# Fitting a minibinder to a charged helical face

How does a small protein grip a surface crowded with charges? The site on this target, a hemerythrin domain-containing protein from an Acidimicrobiia bacterium, is mostly helical and rich in glutamate, with lysines, a histidine and some nonpolar side chains mixed in. These groups must give up water to meet a binder, which has to offer something in return.

Target sequence: MDAIEVLKSDHDKARELFLEFRAASSDGDTEKMADVTERIFRELELHTEIEERVFYPAVKEAGGSELADQTDESNEEHHVVDVLMGEVRALDPSDDAYAAKMKVLIENVEHHASEEEKEMFPKVRNLFSDEKLSELGAALQREKQVVRVEKMTVEDLHEAAAQLEIDGRSGMNRSELASAVLGTLTGGSTENV

Starting binder, 63 residues: MTLDLQLLQKGDELYDEGYSLEEIEEALIEMVENSDEDDEYYGYYKDFVSAIVDYLRIKRENQ

Folding the sequences together gives this model.
């Protein structure tokens, strides 16, 4: 997948989760609302992090002042999302204000995603060759695994290493576990020395 | 600062100052109308303001 396809796929996953949240909210199912909200936040945190680490720097370096301004604006929009996620986390899912704040968040995220797809992504597709977009897509996918592993506790890493059948995992510290899990998930040797 | 964040902060500010929800909504819509944002996004900003005001209404009811 090229970089634009990866990022649009992430936007579509979020849109599907927004539909699940709306259904749970309509049913008054607060346990389901809380579960879907955490899945939304996980997807948003992974998506915004890979954009900030990989996509926006590449676009800003290769693009002109207009694309530099657009990526800076996108980083500011990510800050809005972070603020809203924090406010939702401060509310009890059974509080009517929880669903109301989630509606504010969903409206903002959908607008940000749609704006990128309409304004930025066509310009980026014209900026880079198909080969460069494919390389960038692979880099985004690798960085998504890096971010996932960074967010794992030591307990999560042991569990992942056991499921992946990593030899010698019981003798590894957190850094060694993380490198081994990441290397297996990305289909190669880790570069950690 | 993005217009979205300006609307969120202004909504909270006016709420804390004791303005009515109608006055808050009017002020936030005026901010949208006076902004440089593309007219095609007006529908979004109107819905965003409505969501902010709905949140503030529920917050006040929970006092």
């Amino acid at each position: 997948m090229d970089a634009i396809e990866v990022l649009k796929s992430d936007h579509d996953k979020a849109r599907e989760l927004f539909l699940e949240f709306r259904a749970a909210s309509s049913d008054g199912d607060t346990e389901k609302m809380a579960d879907v909200t955490e899945r939304i936040f996980r997807e948003l945190e992974l998506h915004t992090e890979i954009e900030e680490r990989v996509f926006y720097p590449a676009v800003k370096e290769a693009g002109g002042s207009e694309l530099a301004d657009q990526t800076d604006e996108s980083n500011e929009e990510h800050h809005v999302v972070d603020v809203l996620m924090g406010e939702v986390r401060a509310l009890d899912p059974s509080d009517d204000a929880y669903a109301a704040k989630m509606k504010v968040l969903i409206e903002n995220v959908e607008h940000h995603a749609s704006e990128e797809e309409k304004e930025m992504f066509p310009k980026v597709r014209n900026l880079f060759s198909d080969e460069k977009l494919s390389e960038l897509g692979a880099a985004l996918q690798r960085e998504k695994q890096v971010v996932r592993v960074e967010k794992m506790t030591v307990e999560d890493l042991h569990e992942a290493a056991a499921q992946l059948e990593i030899d010698g995992r019981s003798g590894m510290n957190r850094s060694e576990l993380a490198s081994a899990v990441l290397g297996t998930l990305t289909g190669g040797s880790t570069e950690n020395v | 600062m993005t217009l979205d964040l300006q609307l969120l902060q202004k909504g909270d500010e006016l709420y804390d100052e004791g303005y009515s929800l109608e006055e808050i909504e009017e002020a936030l819509i005026e901010m949208v109308e006076n902004s440089d944002e593309d007219d095609e996004y007006y529908g979004y900003y109107k819905d965003f303001v409505s969501a902010i005001v709905d949140y503030l209404r529920i917050k006040r009811e929970n006092q």

The complexes described here are computer models, so structures and binding outcomes alike are predicted rather than measured. Each round mutates the binder and compares it with the parent, the best design so far.

## Round 1: E40Q+I58F

True or false: relative to the parent, E40Q+I58F would favor binding.

Prediction: False; it would strongly disfavor binding.

Both positions lie in the binder's helix 3. E40 forms a salt bridge with target K118, though it also sits near target E119, and I58 rests against target D96 and A97. Glutamine removes the charge and phenylalanine adds bulk. The variant has no reliable pose, so either change could be responsible.

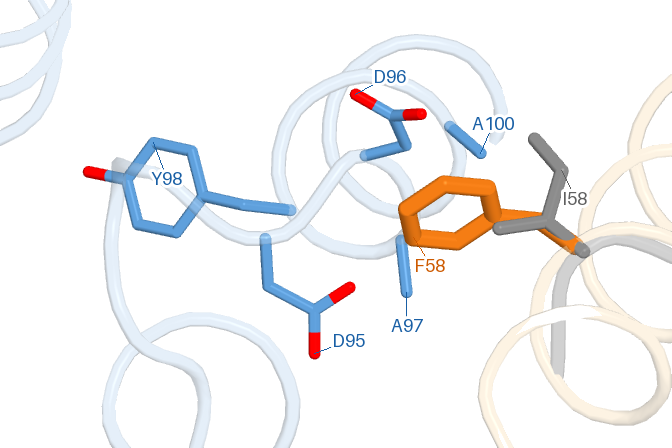
I58F overlaid on the parent's pose near target D96 and A97, with the old side chain gray, the new one orange and target residues blue. The close-ups each come from a single predicted structure, whose polar contacts are dashed; the discussion ignores those that don't recur across predictions.

## Round 2: E40R+Y55F

Would E40R+Y55F be preferred over the parent for engaging the target?

Prediction: No, the parent binds far better.

Arginine reverses the charge facing target K118. Y55, in helix 3, lies against target A97, A100 and K101, and phenylalanine keeps its ring without the hydroxyl. The model finds no convincing placement, leaving the two effects unresolved.

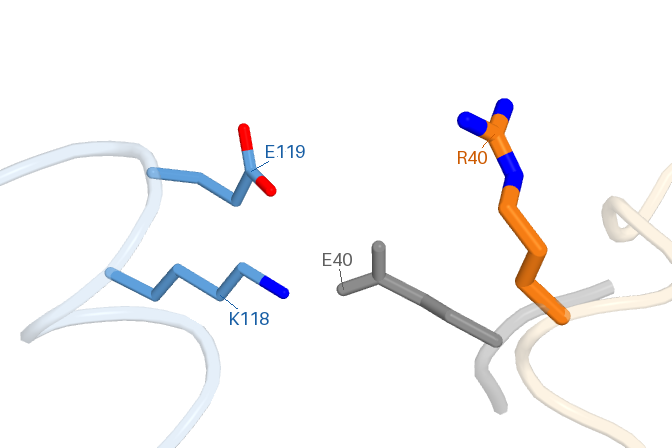
E40R overlaid on the parent's pose beside target K118 and E119.

## Round 3: M1Y+N62R

How would M1Y+N62R change the interaction with the target?

Prediction: It would weaken it greatly.

At the binder's N-terminus, M1 only grazes target E76, whereas Y1 makes a backbone hydrogen bond to it. At the end of helix 3, N62's hydrogen bond to target D95 becomes packing and a salt bridge from R62. These contacts look attractive and do not explain the loss.

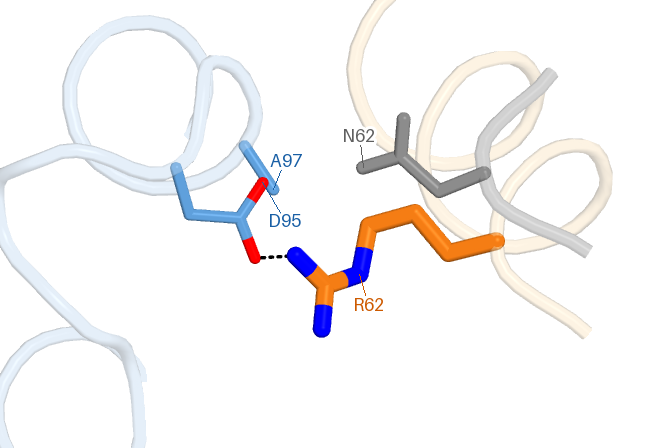
N62R with target D95 and A97.

## Round 4: L8Y+I58M

True or false: L8Y+I58M would outperform the parent in binding.

Prediction: False, it would underperform by a wide margin.

L8, in helix 1, meets target L84. Tyrosine keeps that contact, reaches target E87 and hydrogen bonds to both E87 and K101. M58 still touches target D96 and A97, and binder D54 gains a salt bridge to target K103. Added polar contacts need not repay the cost of shedding water, but the cause here is unclear.

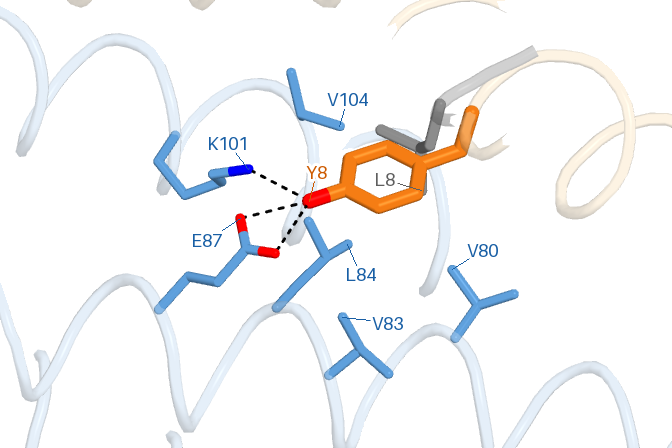
L8Y among target V80, L84, E87 and K101.

## Round 5: L8T+E40A

True or false: L8T+E40A would favor binding compared with the parent.

Prediction: False; binding would suffer badly.

Threonine offers target L84 less nonpolar surface than leucine, and alanine cannot pair with target K118. No dependable pose emerges, perhaps because two separate contacts are undermined together. The starting design remains the parent.

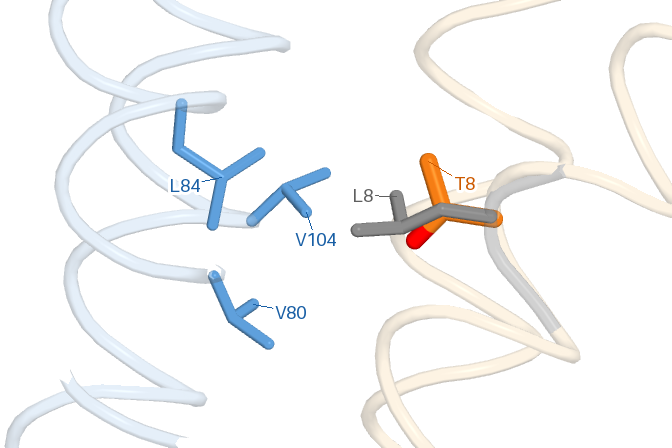
L8T overlaid on the parent's pose near target V80, L84 and V104.

## Round 6: T2V+D4S

Would the T2V+D4S variant be preferred over the parent?

Prediction: Yes, it binds better.

In the N-terminal loop, T2 lies against target E76 and E77. V2 extends that packing to E73 and makes a backbone hydrogen bond to E76. In helix 1, D4 holds a negative charge near target E77, while S4 hydrogen bonds to E77 and keeps the bond to target N108. Binder L5 now covers target V80, and Y45 packs against target H111, although Y44 loses its bond to N108.

Exchanging repulsion for a hydrogen bond plausibly helps, but neither mutation is tested alone. Both carry forward into the new parent.

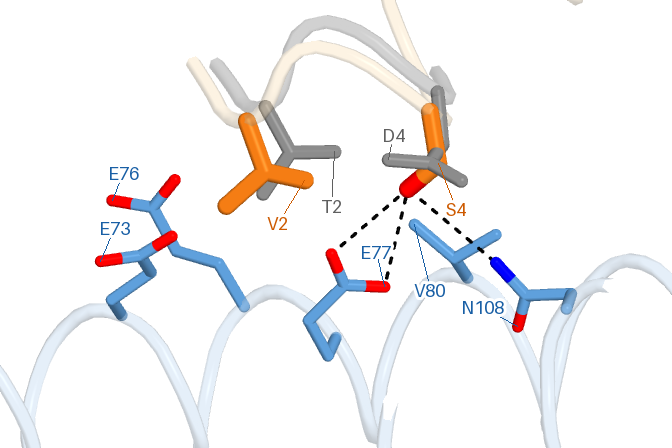
T2V+D4S with target E73, E76, E77, V80 and N108.

## Round 7: L5F+Y55R

How would L5F+Y55R affect the interaction?

Prediction: It would weaken it severely.

Phenylalanine enlarges the helix 1 side chain resting on target V80. Arginine replaces the ring over target A97, A100 and K101, potentially setting a positive charge beside that lysine. The variant cannot be placed with confidence, so this clash is only a possibility.

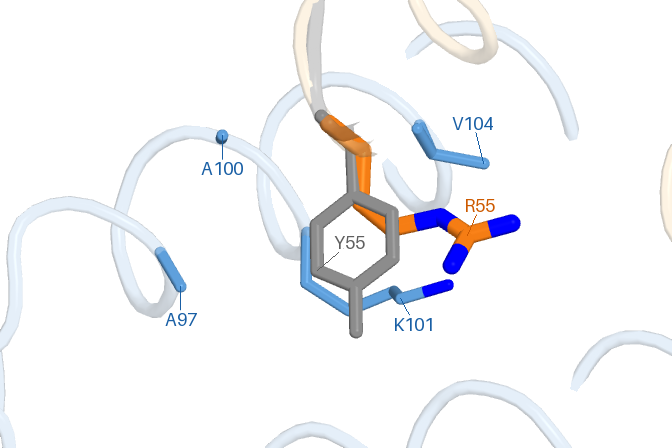
Y55R overlaid on the parent's pose near target A97, A100 and K101.

## Round 8: S4K+Y45T

True or false: S4K+Y45T would bind more strongly than the parent.

Prediction: False, it would fall far short.

Where S4 hydrogen bonds to target E77 and N108, K4 makes a salt bridge with E77, bonds to N108 and reaches H111. In helix 3, Y45 both packs against and hydrogen bonds to target H111, which T45 hardly reaches. Binder V2 also loses its backbone bond to target E76. These losses may outweigh the new charge pair.

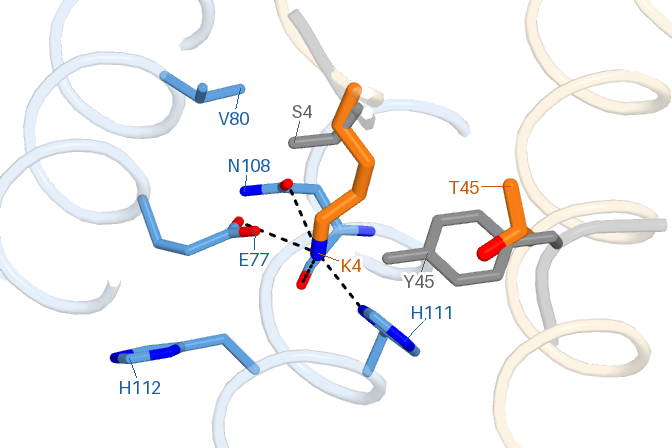
S4K+Y45T with target E77, N108 and H111.

## Round 9: L5F+I52Q

True or false: relative to the parent, L5F+I52Q would favor binding.

Prediction: False; it would disfavor binding.

F5 retains leucine's contact with target V80. I52, in helix 3, packs against target V104, but Q52 only brushes it. Losing that nonpolar contact is a plausible cost, though F5 may contribute.

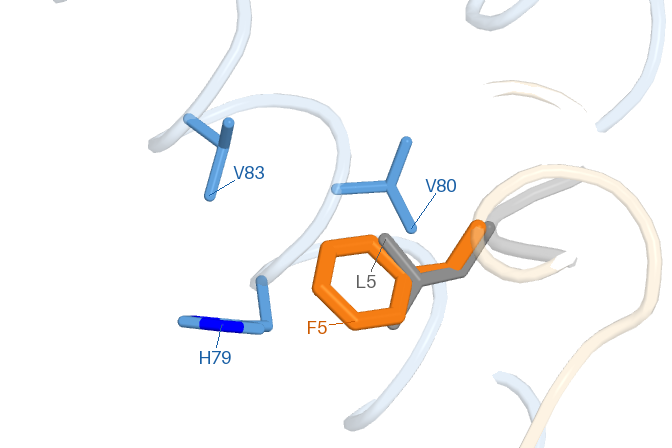
L5F near target H79, V80 and V83.

## Round 10: E37D+D47M

Would E37D+D47M be preferred over the parent for engaging the target?

Prediction: No, the parent binds better.

Binder E37, in the loop before helix 3, sits near target E73 and E115, and the shorter D37 has no lasting target contact. Helix 3's D47 faces target E107, which neutral M47 scarcely touches. Repulsion should ease, but nothing substantial replaces it, and binder I52 loses contact with target V104, which may matter more.

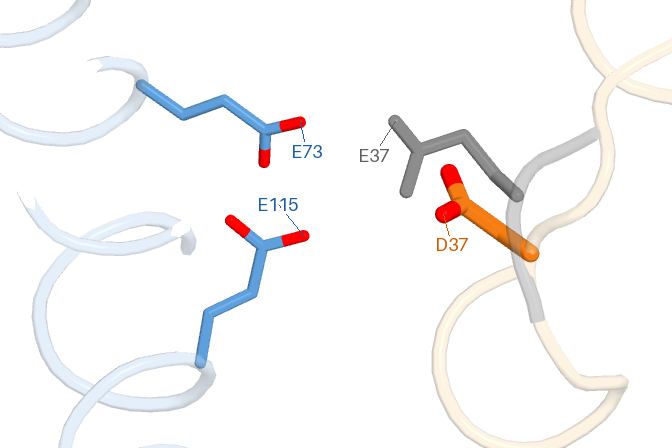
E37D with target E73 and E115.

## Round 11: E40R+Y45H

How would E40R+Y45H change the interaction?

Prediction: It would weaken it.

R40 trades glutamate's salt bridge with target K118 for one with target E119. H45 keeps the hydrogen bond to target H111 but loses tyrosine's packing. Either the changed partner or the smaller ring could account for the decline.

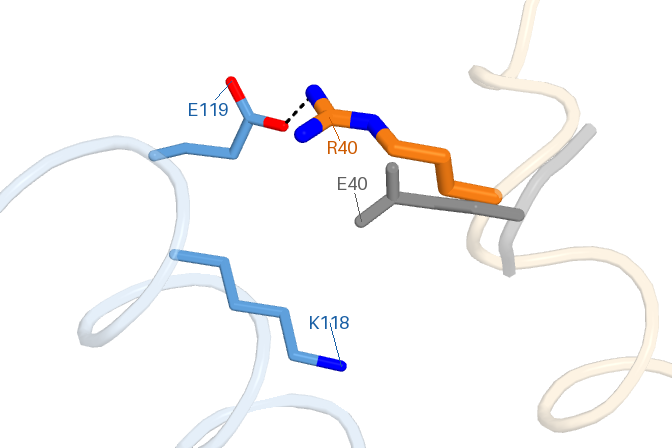
R40 replacing E40 beside target K118 and E119.

## Round 12: V2L+I58V

True or false: the V2L+I58V variant would outperform the parent in binding.

Prediction: False, it would underperform.

L2 still lies against target E73, E76 and E77, but the backbone hydrogen bond to E76 disappears. V58 keeps isoleucine's partners, target D96 and A97, with one carbon fewer. The missing bond or a looser fit may be the cost.

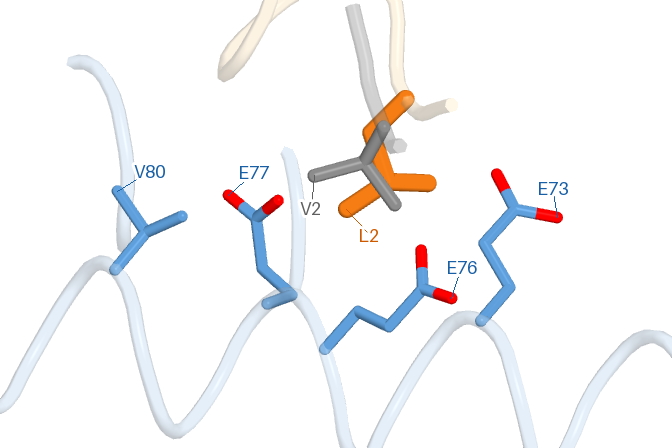
V2L with target E73, E76, E77 and V80.

## Round 13: V2R+Y45N

True or false: V2R+Y45N would favor binding over the parent.

Prediction: False; it would sharply disfavor binding.

Arginine might seem a natural match for the target glutamates around V2, but it replaces a compact side chain with a long, flexible one. Asparagine removes the ring that meets target H111. No trustworthy pose results, and the two effects cannot be separated.

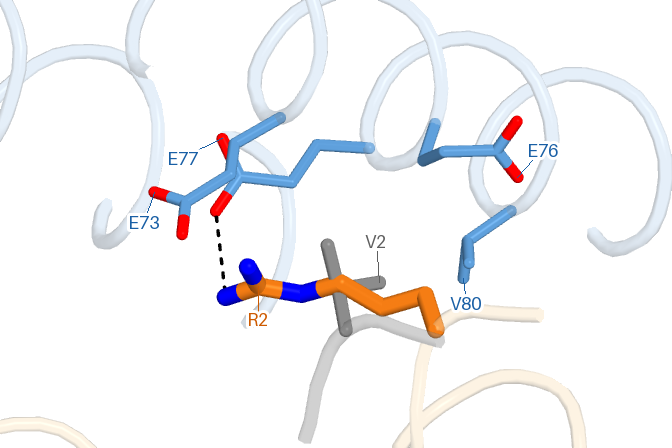
V2R near target E73, E76 and E77.

## Round 14: L8F+Y44W

Would L8F+Y44W be preferred over the parent?

Prediction: No, the parent binds much better.

Phenylalanine puts a rigid ring where leucine meets target L84. Y44, in helix 3, lies against target H111 and S114 and hydrogen bonds to S114; tryptophan is larger and lacks the hydroxyl. The model settles on no clear arrangement, possibly because the larger shapes fit poorly.

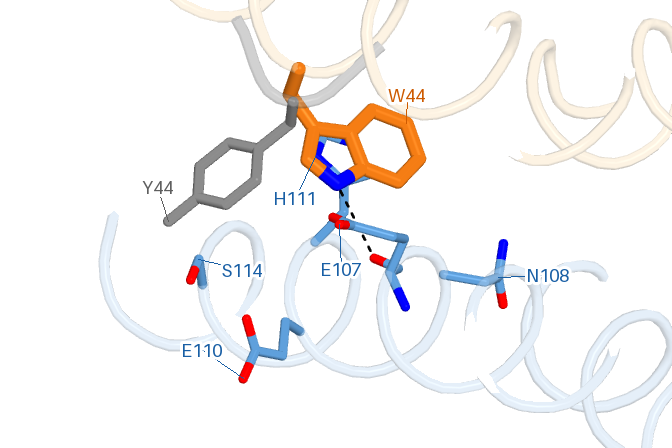
Y44W near target E107, E110, H111 and S114.

## Round 15: I52L+Y55D

How would I52L+Y55D change the interaction with the target?

Prediction: It would weaken it substantially.

Leucine shifts the branch of the side chain touching target V104, while aspartate removes the ring over target A97, A100 and K101. The pose becomes uncertain, as it does with phenylalanine or arginine at position 55. This suggests that tyrosine suits the spot, although each replacement comes with another mutation.

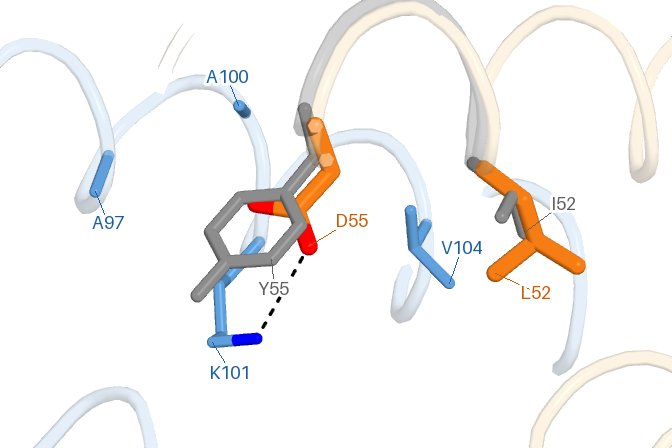
I52L+Y55D near target A97, A100, K101 and V104.

## Round 16: I58K+N62Y

True or false: I58K+N62Y would outperform the parent in binding.

Prediction: False, it would do far worse.

Lysine could in principle pair with target D96, but it replaces isoleucine's branched surface against D96 and A97. Tyrosine is much bulkier than the asparagine bonded to target D95. With no credible pose, disruption at this end of helix 3 is only an inference.

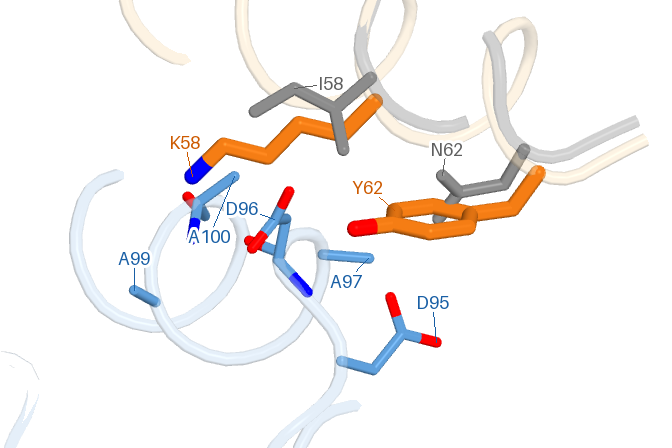
I58K+N62Y overlaid on the parent's pose near target D95, D96 and A97.

## Round 17: S4K+F48Y

True or false: relative to the parent, S4K+F48Y would favor binding.

Prediction: False; it would heavily disfavor binding.

K4 gives up serine's bond to target N108, forming salt bridges with target E77 and E115 and a hydrogen bond to H111. In helix 3, Y48 preserves phenylalanine's packing against target V104, E107 and N108, and adds a bond to N108. The contacts offer no clear explanation, though two poor results with K4 hint that this position prefers something small.

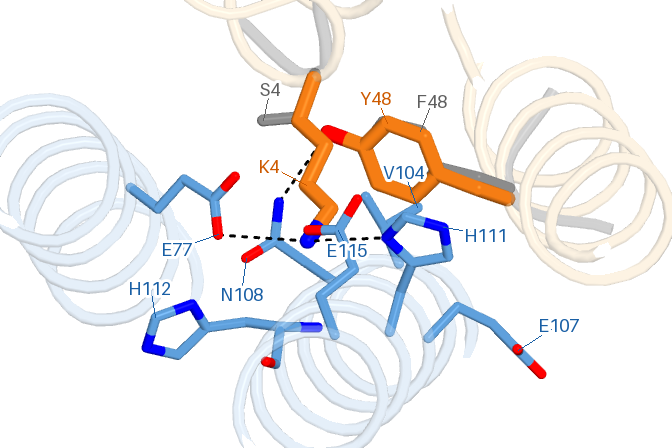
S4K+F48Y with target E77, V104, N108, H111 and E115.

## Round 18: Y41M+D47K

Would Y41M+D47K be preferred over the parent for engaging the target?

Prediction: Yes, it binds better.

In helix 3, Y41 touches target H111, E115 and E119 and hydrogen bonds to E119, whereas M41 touches only E115. K47 replaces the negative charge near target E107 and packs against that residue, without a salt bridge. Binder D38 gains a salt bridge to target K118 and Y44 reaches target E110, while S4 loses its bond to target N108.

Since the variant containing M47 fares worse, positive charge and real contact may matter more than removing repulsion alone. M41 could also contribute, and both mutations are kept.

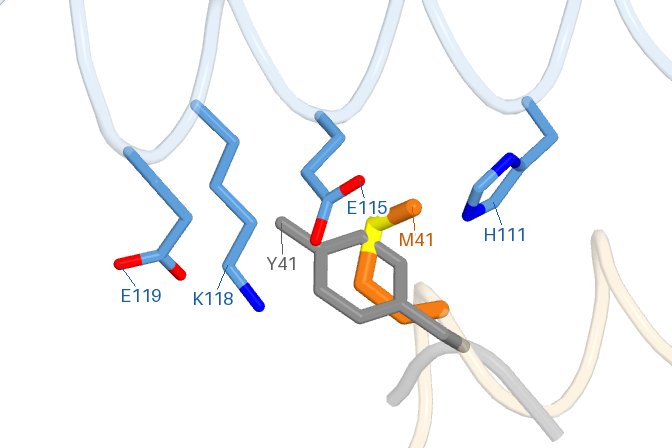
Y41M with target H111, E115, K118 and E119.

## What this target wants from a binder

The best design carries T2V+D4S+Y41M+D47K. It is predicted to bind far better than the start, with a confidently modeled interface.

Final sequence: MVLSLQLLQKGDELYDEGYSLEEIEEALIEMVENSDEDDEMYGYYKKFVSAIVDYLRIKRENQ

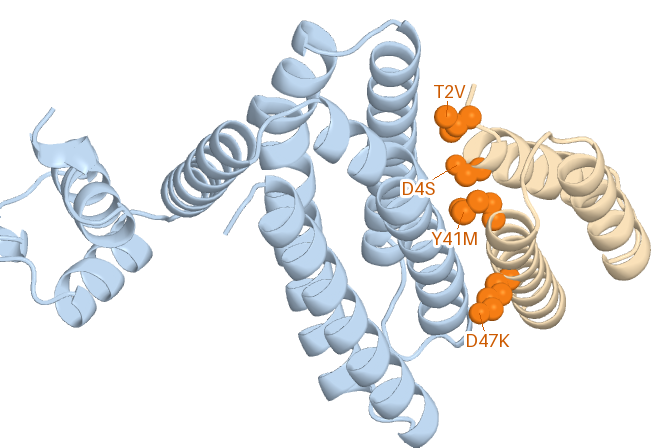
The final complex, with the target pale blue, the binder pale orange and the side chains that differ from the start as orange spheres.

The predictions favor a nonpolar core: binder L5 and L8 against target V80 and L84, and binder F48, A51 and I52 around target V104. Binder Y55 continues this strip over target A100 and K101, I58 meets target D96 and A97, and N62 hydrogen bonds to target D95. Tyrosines at binder positions 44 and 45 supply both packing and hydrogen bonds around target H111 and S114.

Along the acidic patches, the models favor compact, neutral V2 and S4 by target E76 and E77, flexible M41 against target E115, and K47 beside target E107. Binder D38 and E40 provide negative partners for target K118.

The predictions argue against enlarging the leucines, replacing Y45 or Y55, or adding long basic side chains at positions 2, 4, 58 and 62 simply because acids lie nearby. Because every round changes two residues, these preferences remain inferences, but together they favor preserving close packing and relieving repulsion over collecting extra salt bridges.